Designing a minibinder against ATP synthase subunit delta from Leptospirillum

This site asks a binder to cover greasy side chains while living with the charged ones around them. On a mostly helical surface, valine, leucine and phenylalanine lie among arginines and glutamates. Burying the nonpolar groups is generally favorable, but burying a charge without a partner is costly.

The target sequence, possibly a single domain of the protein: MKIGKKSEARAKRLVEFLMERIAAEEERFSLWDRALSILESLRFNRKVRAFSLTRSIPLPEKTEFFQRVFQNNGISLPEEASGVFLSVLILEDLWDALPYCRSQLQKRFFDETGQVEVSIESAQALPEGEKKKAEQLLSEKLGNLKVRANWTINPELIAGLVIQAGTHVWDGSLKGRLNQMQGELLDRA

The starting binder, 67 residues long: MSADERFLRRYRRIKRILAAARGSNEAAITIALSLLQRIVRRFLAGDGDEDDDEVLDELEEAVRRRR

Computed backbone of the complex, before any changes:
């Protein structure tokens, strides 16, 4: 779902704040990415949204609640930085901007550290060694950038892989090949 | 001083005011939260303004006197 340009600008400002505190450190990025993932998933929870909006609950209680959620999930963030982020999120109701905020944080961090995020769908689960081989070959093809692959299983592919990096899609699946063959047969008329 | 450093200084002051007023000074809490939202909006806009420091000075004094 698209958000407005004002919300995009606000999310980018928050990303600037976070990038300074991450300071190109992978572990700090991972903690913030996981925290944003949790908040993103909670934005659909009706009770969480009502709690966030309730004026009779003081803001410190709201931020402490989410900081405990992070701690309970093994996410140890600096108290001040998470307090600022949560205060901004809650006071300006930026819940719907969270997916964009997380996407921008990932993009900025990967660009700054020479990484590229890749989505790979496979028809079947692959052994870890085969995943590593595929990632290494893809890294070489992309100019030796470090590949961060998000693997998912999609049996509808029948066999093979579909790889997406940015706007590029490489469809090496049997489903894709059969669809291509069907299109070629229709064009031969 | 950067706008982010100014924002963080004010944020820390507001947190101290909220802690000191907790359970005893609802008017100070209300004013402190209004100030917090104002500095958050300026932070999101990339705008820095120093007028908030005067209001914070007065609020801190009021909380101190009513303790």
């Amino acid at each position: 779902m698209k958000i407005g340009k004002k919300s995009e600008a606000r999310a980018k400002r928050l990303v600037e704040f976070l990038m300074e505190r991450i300071a190109a450190e992978e572990e700090r990025f991972s903690l913030w990415d996981r925290a944003l993932s949790i908040l993103e998933s909670l934005r659909f929870n009706r009770k969480v949204r009502a709690f966030s909006l309730t004026r009779s609950i003081p803001l410190p209680e709201k931020t402490e609640f989410f900081q405990r959620v992070f701690q309970n999930n093994g996410i140890s963030l600096p108290e001040e930085a998470s307090g600022v982020f949560l205060s901004v999120l809650i006071l300006e109701d930026l819940w719907d901007a969270l997916p964009y905020c997380r996407s921008q944080l990932q993009k900025r961090f990967f660009d700054e550290t020479g990484q590229v995020e890749v989505s790979i769908e496979s028809a079947q689960a692959l052994p870890e060694g085969e995943k590593k081989k595929a990632e290494q070959l893809l890294s070489e093809k992309l100019g030796n950038l470090k590949v961060r692959a998000n693997w998912t299983i999609n049996p509808e592919l029948i066999a093979g892989l579909v790889i997406q990096a940015g706007t590029h899609v490489w469809d090496g699946s049997l489903k894709g090949r059969l669809n291509q063959m069907q299109g070629e047969l229709l064009d031969r008329a | 001083m950067s706008a982010d450093e100014r924002f963080l200084r004010r944020y820390r002051r507001i947190k101290r005011i909220l802690a000191a007023a907790r359970g005893s000074n609802e008017a100070a809490i209300t004013i402190a939260l209004s100030l917090l939202q104002r500095i958050v909006r300026r932070f999101l806009a990339g705008d820095g303004d120093e007028d908030d420091d005067e209001v914070l000075d007065e609020l801190e004094e009021a909380v101190r006197r009513r303790r």

All structures and changes in binding described here come from computation, not from measurement.

The starting design uses two helices. From helix 1, F7 and Y11 rest on target V84, while D4 and R12 form salt bridges with target R13 and E80, respectively. From helix 2, V40, F43 and L44 gather around target V88, L36 and Q37 meet target L91, and R41 pairs with target E92. Every substitution below is in the binder, and each variant is built on the running best, initially this design.

1. For A19->E with Q37->K, predicted binding to the target is steady. Position 19, in helix 1, has no lasting contact either way. In helix 2, Q37 hydrogen-bonds to target E92 and to the backbone of target L91, whereas K37 only leans against L91. Those hydrogen bonds appear dispensable in this setting. The starting design remains the running best.

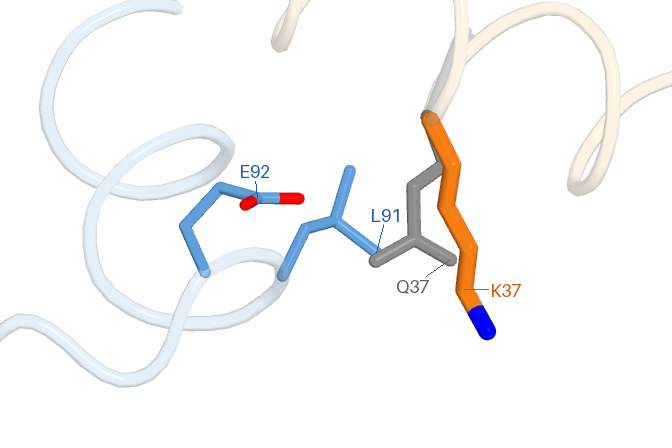
Q37->K beside target L91 and E92, with the old side chain gray, the new one orange and target residues blue. In every panel, a dashed line is a polar contact in that particular model; the text counts only contacts that most of the models share.

2. Per the model, F43->I with L44->F probably impairs recognition of the target severely. I43 keeps the contacts with target R13 and F17 but no longer reaches V88, while F44 adds target R13 to the leucine's partners. Binder S2 and D4 gain contacts around target E20, but Y11 and Q37 lose their hydrogen bonds to the target backbone and L36 leaves target L91. Moving the ring along helix 2 may unseat the binder, and the pair is dropped.

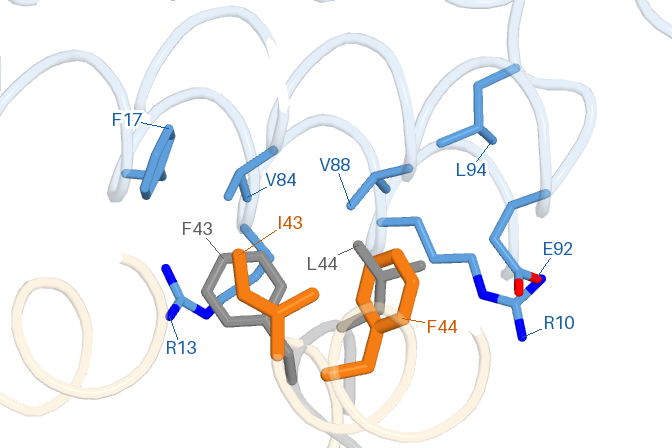
F43->I and L44->F among target R10, R13, F17, V88 and E92.

3. The V40->I, A45->D mutant is expected to bind the target more avidly than the running best. With an extra carbon, I40 covers target S87 as well as V88. A45 has no lasting partner, but D45 forms a salt bridge with target R10. Elsewhere, L44 gains target L14, F43 slips off target V88, and Y11 loses its hydrogen bond to target G83. Fuller packing and charge pairing could each contribute, and both substitutions are carried forward.

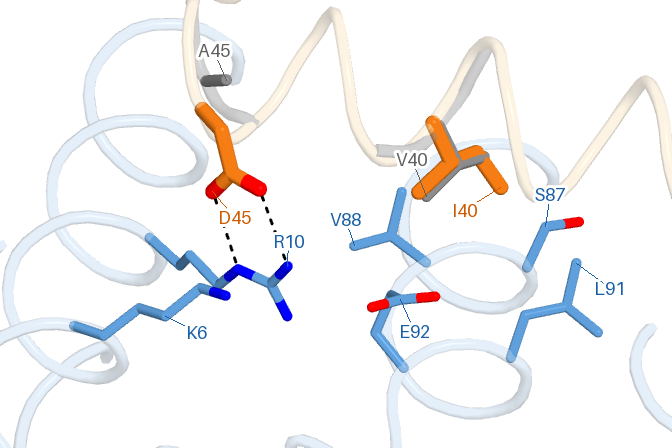
V40->I and A45->D with target R10, S87, V88 and L91.

4. Predicted binding strength for the R41->K, F43->L variant seems far lower than for the running best. No reliable bound arrangement emerges, so we can only reason from the old contacts. R41 packs against target E92 and pairs with its charge, while F43 lies against target R13 and F17. Lysine has less reach than arginine, and leucine lacks a flat aromatic face, so either could be responsible. Neither is kept.

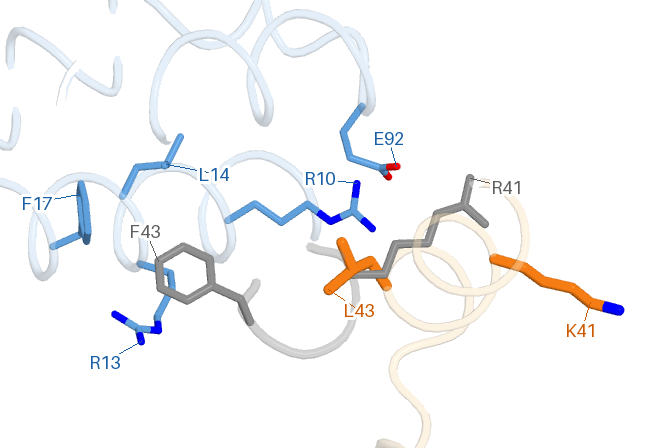
R41->K and F43->L, laid onto the earlier design's pose, near target R10, R13, F17 and E92.

5. L8->Y with D45->E yields a binder that, compared to the running best, is predicted to grip the target much less firmly. L8, in helix 1, only grazes the target, whereas Y8 packs against target F17 and hydrogen-bonds to R21. E45 preserves the salt bridge to target R10. These contacts do not explain the loss, a reminder that a plausible new hydrogen bond guarantees little. The variant is set aside.

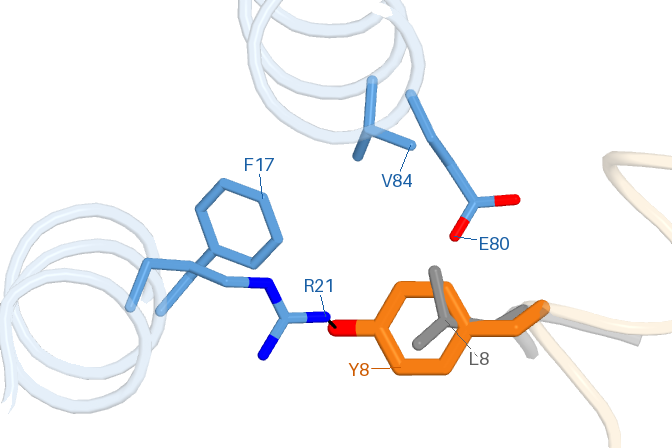
L8->Y with target F17, R21, E80 and V84.

6. Against the running best, R22->A with S24->V likely ties on predicted binding. Both positions lie in the loop between the binder's first two helices. A22 gives up a salt bridge to target E61, position 24 stays out of contact, and Y11 regains its hydrogen bond to target G83. The loop's salt bridge may be worth little, as is common for ion pairs exposed to water. The running best stands.

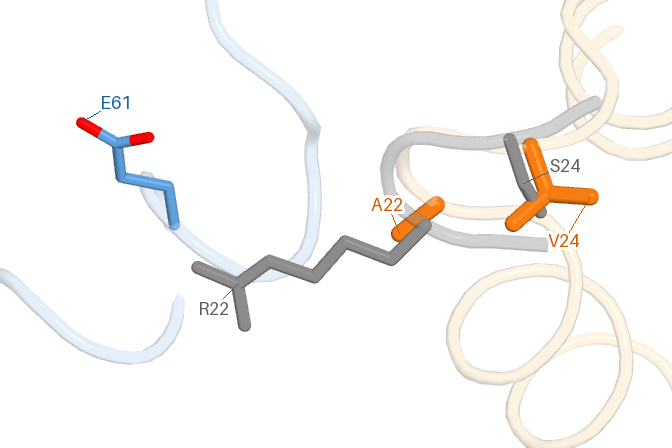
R22->A and S24->V, with target E61 drawn.

7. For F43->Q with D45->A, computed binding to the target is much lower. The model cannot place this variant with confidence. Glutamine puts a polar amide where a ring lay against target R13 and F17, and alanine cannot pair with target R10. Since the starting design docks with A45, suspicion falls mainly on the loss of F43. Both substitutions are discarded.

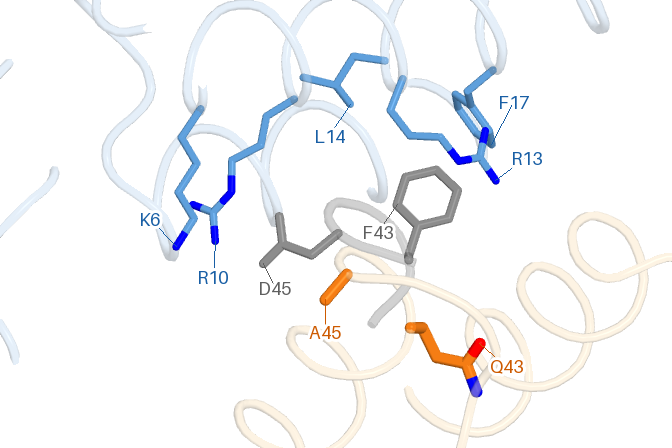
F43->Q and D45->A, laid onto the earlier design's pose, near target R10, R13, L14 and F17.

8. Per the model, L8->W with L44->F probably does serious harm to recognition of the target. No dependable complex is found. L8 sits just within reach of target F17, R21, E80 and V84, while L44 is already surrounded by target R10, R13, L14, V88 and E92. Large rings may crowd either spot, which would fit variants 2 and 5, and the pair is not retained.

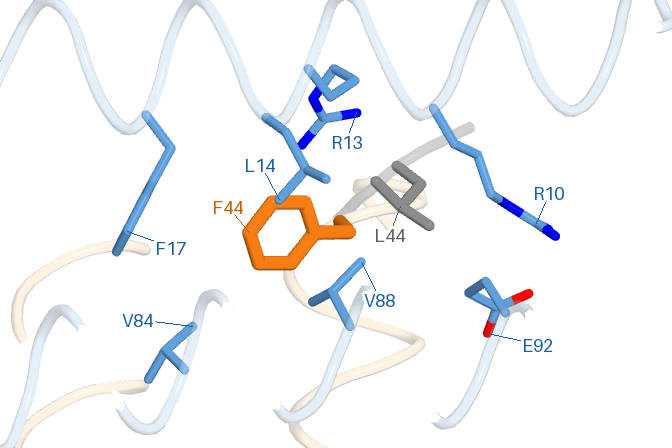
L44->F among target R10, R13, L14, V88 and E92.

9. The F7->H, I40->L mutant should, by prediction, bind the target far less avidly than the running best. Its position on the target is uncertain. Histidine offers target V84 a smaller, more polar ring than F7 does. Leucine matches I40 in size but branches farther from the backbone, and may fit target S87 and V88 differently. The two effects cannot be separated, and F7 and I40 stay.

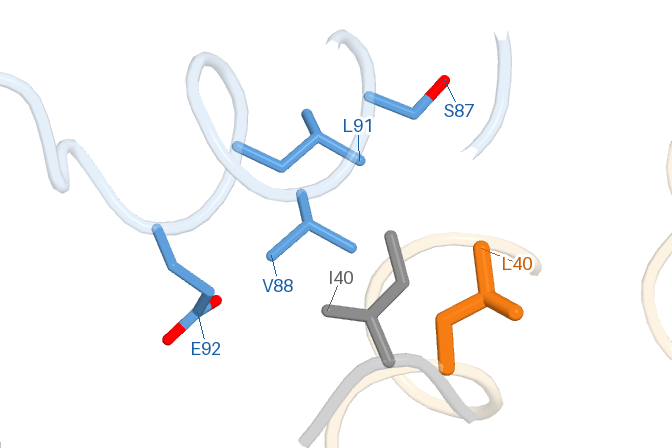
I40->L, laid onto the earlier design's pose, with target S87, V88, L91 and E92.

10. Modelled binding strength for the Y11->N, L44->V variant seems much lower than for the running best. No convincing docked structure results. Asparagine is short and polar, a poor replacement for the ring covering target V84. Valine shortens the side chain facing target V88, but it also branches next to the backbone, which helices tolerate poorly, so size need not be the issue. Neither substitution goes forward.

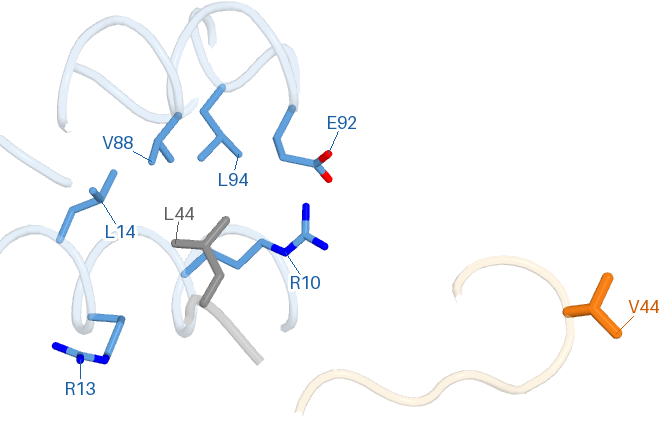
L44->V, laid onto the earlier design's pose, near target R10, R13, L14, V88 and E92.

11. R12->K with L36->I yields a binder expected to grip the target far less firmly than the running best. The model settles on no clear binding mode. R12 both packs against target E80 and pairs with it, and lysine keeps the charge without the broad guanidinium group. In helix 2, isoleucine reshapes the side chain that meets target L91. Conservative as they look, the two are rejected together.

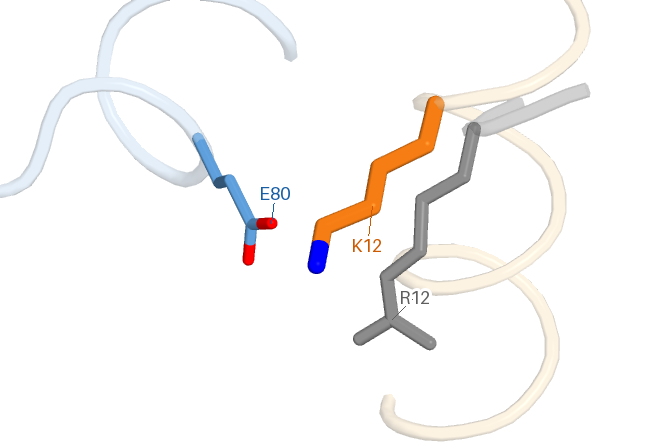
R12->K beside target E80.

12. Against the running best, R12->Q with L36->I likely loses heavily on predicted binding. Again the binder has no trustworthy placement. Glutamine removes the charge that pairs with target E80. Because this variant and the previous one both lose arginine and gain I36, we cannot tell whether position 12, position 36 or both are sensitive. R12 and L36 remain.

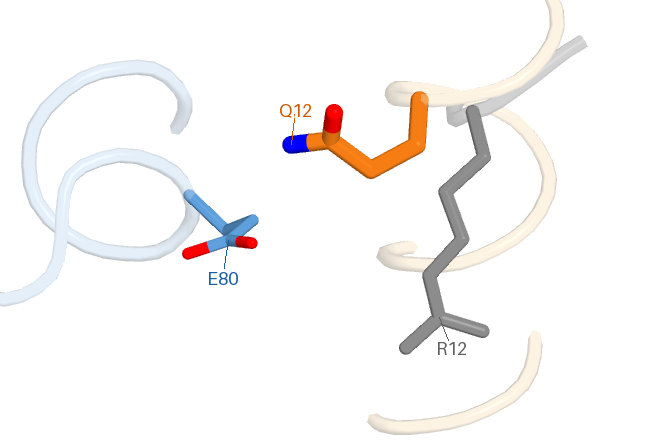
R12->Q beside target E80.

13. For Y11->F with I40->R, predicted binding to the target is sharply lower. No well-defined complex forms in the model. Phenylalanine retains a ring for target V84 and sheds only a hydroxyl. Arginine is the more drastic change, bringing a long, charged side chain to the snug contact with target S87 and V88. That makes it the likelier cause, though it is not tested alone. The running best is unchanged.

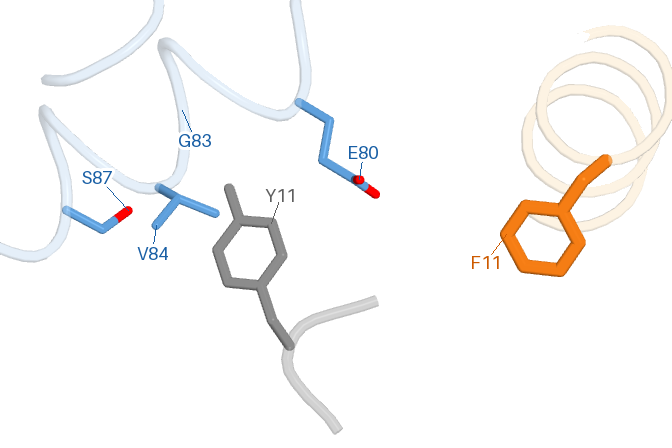
Y11->F, laid onto the earlier design's pose, with target E80, G83, V84 and S87.

14. Per the model, D4->Y with Q37->M probably impairs recognition of the target greatly. Y4 packs against target F17 and E20, easing the like-charge encounter with E20 but surrendering the salt bridge to R13. M37 trades hydrogen bonds for packing on target L91. I40 gains target E92, while K15 loses a salt bridge to target E79 and F43 loses target F17. Since variant 1 tolerates losing Q37's hydrogen bonds, position 4 is the stronger suspect. The pair is dropped.

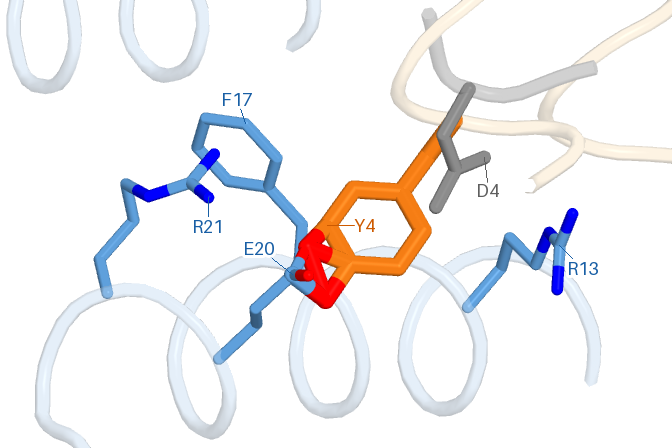
D4->Y with target R13, F17, E20 and R21.

15. The R22->A, Q37->E mutant is expected to bind the target less avidly than the running best. A22 again loses target E61. E37 finds a salt bridge with target R55 and touches L91, but gives up glutamine's hydrogen bonds. Binder L8 and Y11 gain target E80, L33 shifts from target L59 to P58, and L36 leaves target L91. R22->A is tolerated in variant 6, so the likelier problem is an acid placed near target E92. Neither is adopted.

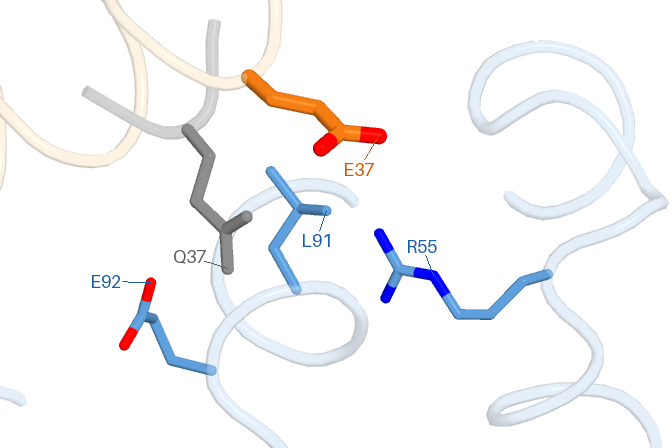
Q37->E with target R55, L91 and E92.

16. Predicted binding strength for the I31->A, L44->A variant seems higher than for the running best. Position 31, in helix 2, has no lasting target contact before or after. A44 keeps target V88 but lets go of R10, R13, L14 and E92. Binder L8 and Y11 gain target E80 and L33 moves to target P58, while L36 and Q37 lose their packing and hydrogen bond, respectively, with target L91. Similar shifts occur in variant 15, so they do not explain the gain. Alanine may relieve crowding or stabilize the helix, and both substitutions are carried forward.

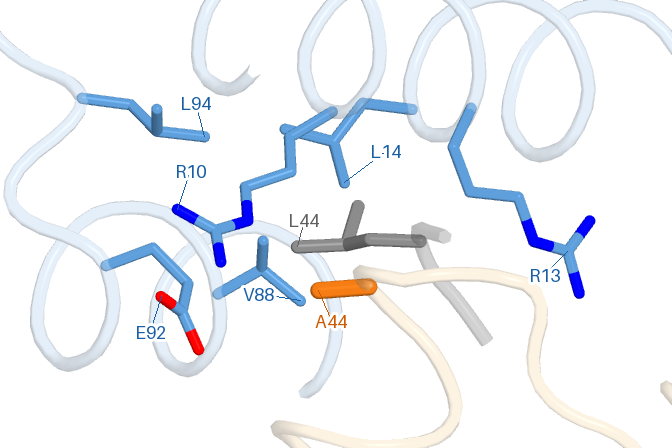
L44->A among target R10, R13, L14, V88 and E92.

17. L36->N with A44->G yields a binder that, in the model, grips the target much less firmly than the running best. It cannot be docked with any assurance. L36 now rests on target L59 and P60, a nonpolar patch ill suited to asparagine. Glycine removes the methyl group touching target V88 and tends to loosen helices. Either could account for the loss, and neither is kept.

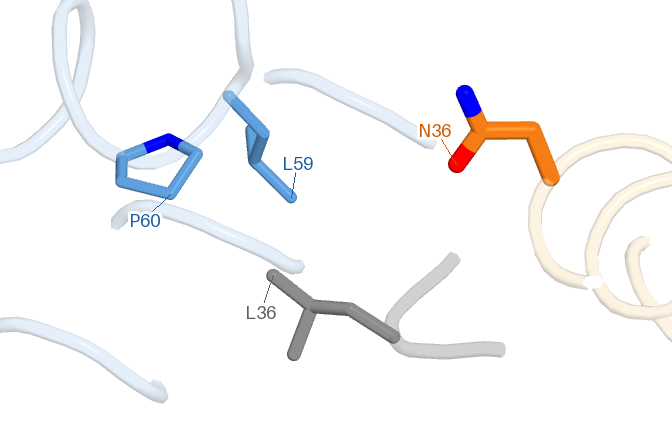
L36->N, laid onto the earlier design's pose, beside target L59 and P60.

The best design overall is variant 16, which carries I31->A, V40->I, L44->A and A45->D. It is predicted to bind better than the starting design, and its interface is modelled with confidence.

Its sequence: MSADERFLRRYRRIKRILAAARGSNEAAITAALSLLQRIIRRFADGDGDEDDDEVLDELEEAVRRRR

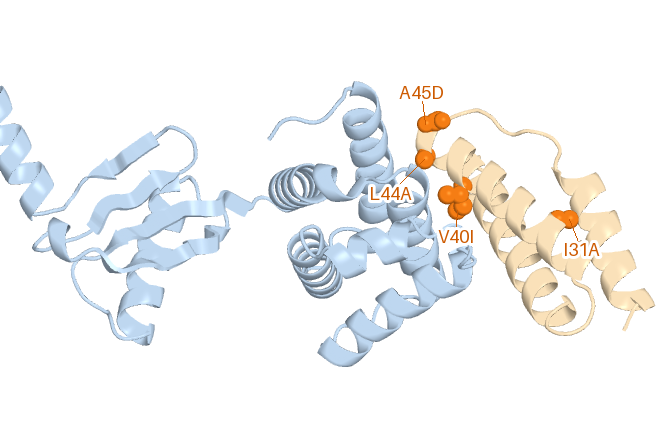
The whole final complex, with the target pale blue, the binder pale orange and side chains that differ from the start shown as orange spheres.

What does this target want? Because the substitutions come in pairs, preferences at single positions are inferences. The predictions favor a well-fitted nonpolar center: aromatic F7 and Y11 over target V84, isoleucine at 40 against target S87, V88 and L91, and F43 spanning target R13, F17, V84 and V88. Beside these, they favor a small alanine at 44, with leucines at 33 and 36 covering the target's P58 to P60 stretch.

Around that center, the predictions favor complementary charges: binder D4 with target R13, D45 with target R10, R12 with target E80, and R41 with target E92. The binder's loop at 22 and 24 appears more forgiving, as does position 19, and position 37 accepts glutamine or lysine.

The changes to avoid, on this evidence, are large rings at 4, 8 or 44, polar replacements for the nonpolar contacts, an acid at 37, glycine at 44 and any of the tested replacements for F43. Even swaps of arginine for lysine or between leucine and isoleucine deserve caution, since the predictions seem to favor side-chain shape as well as chemical class.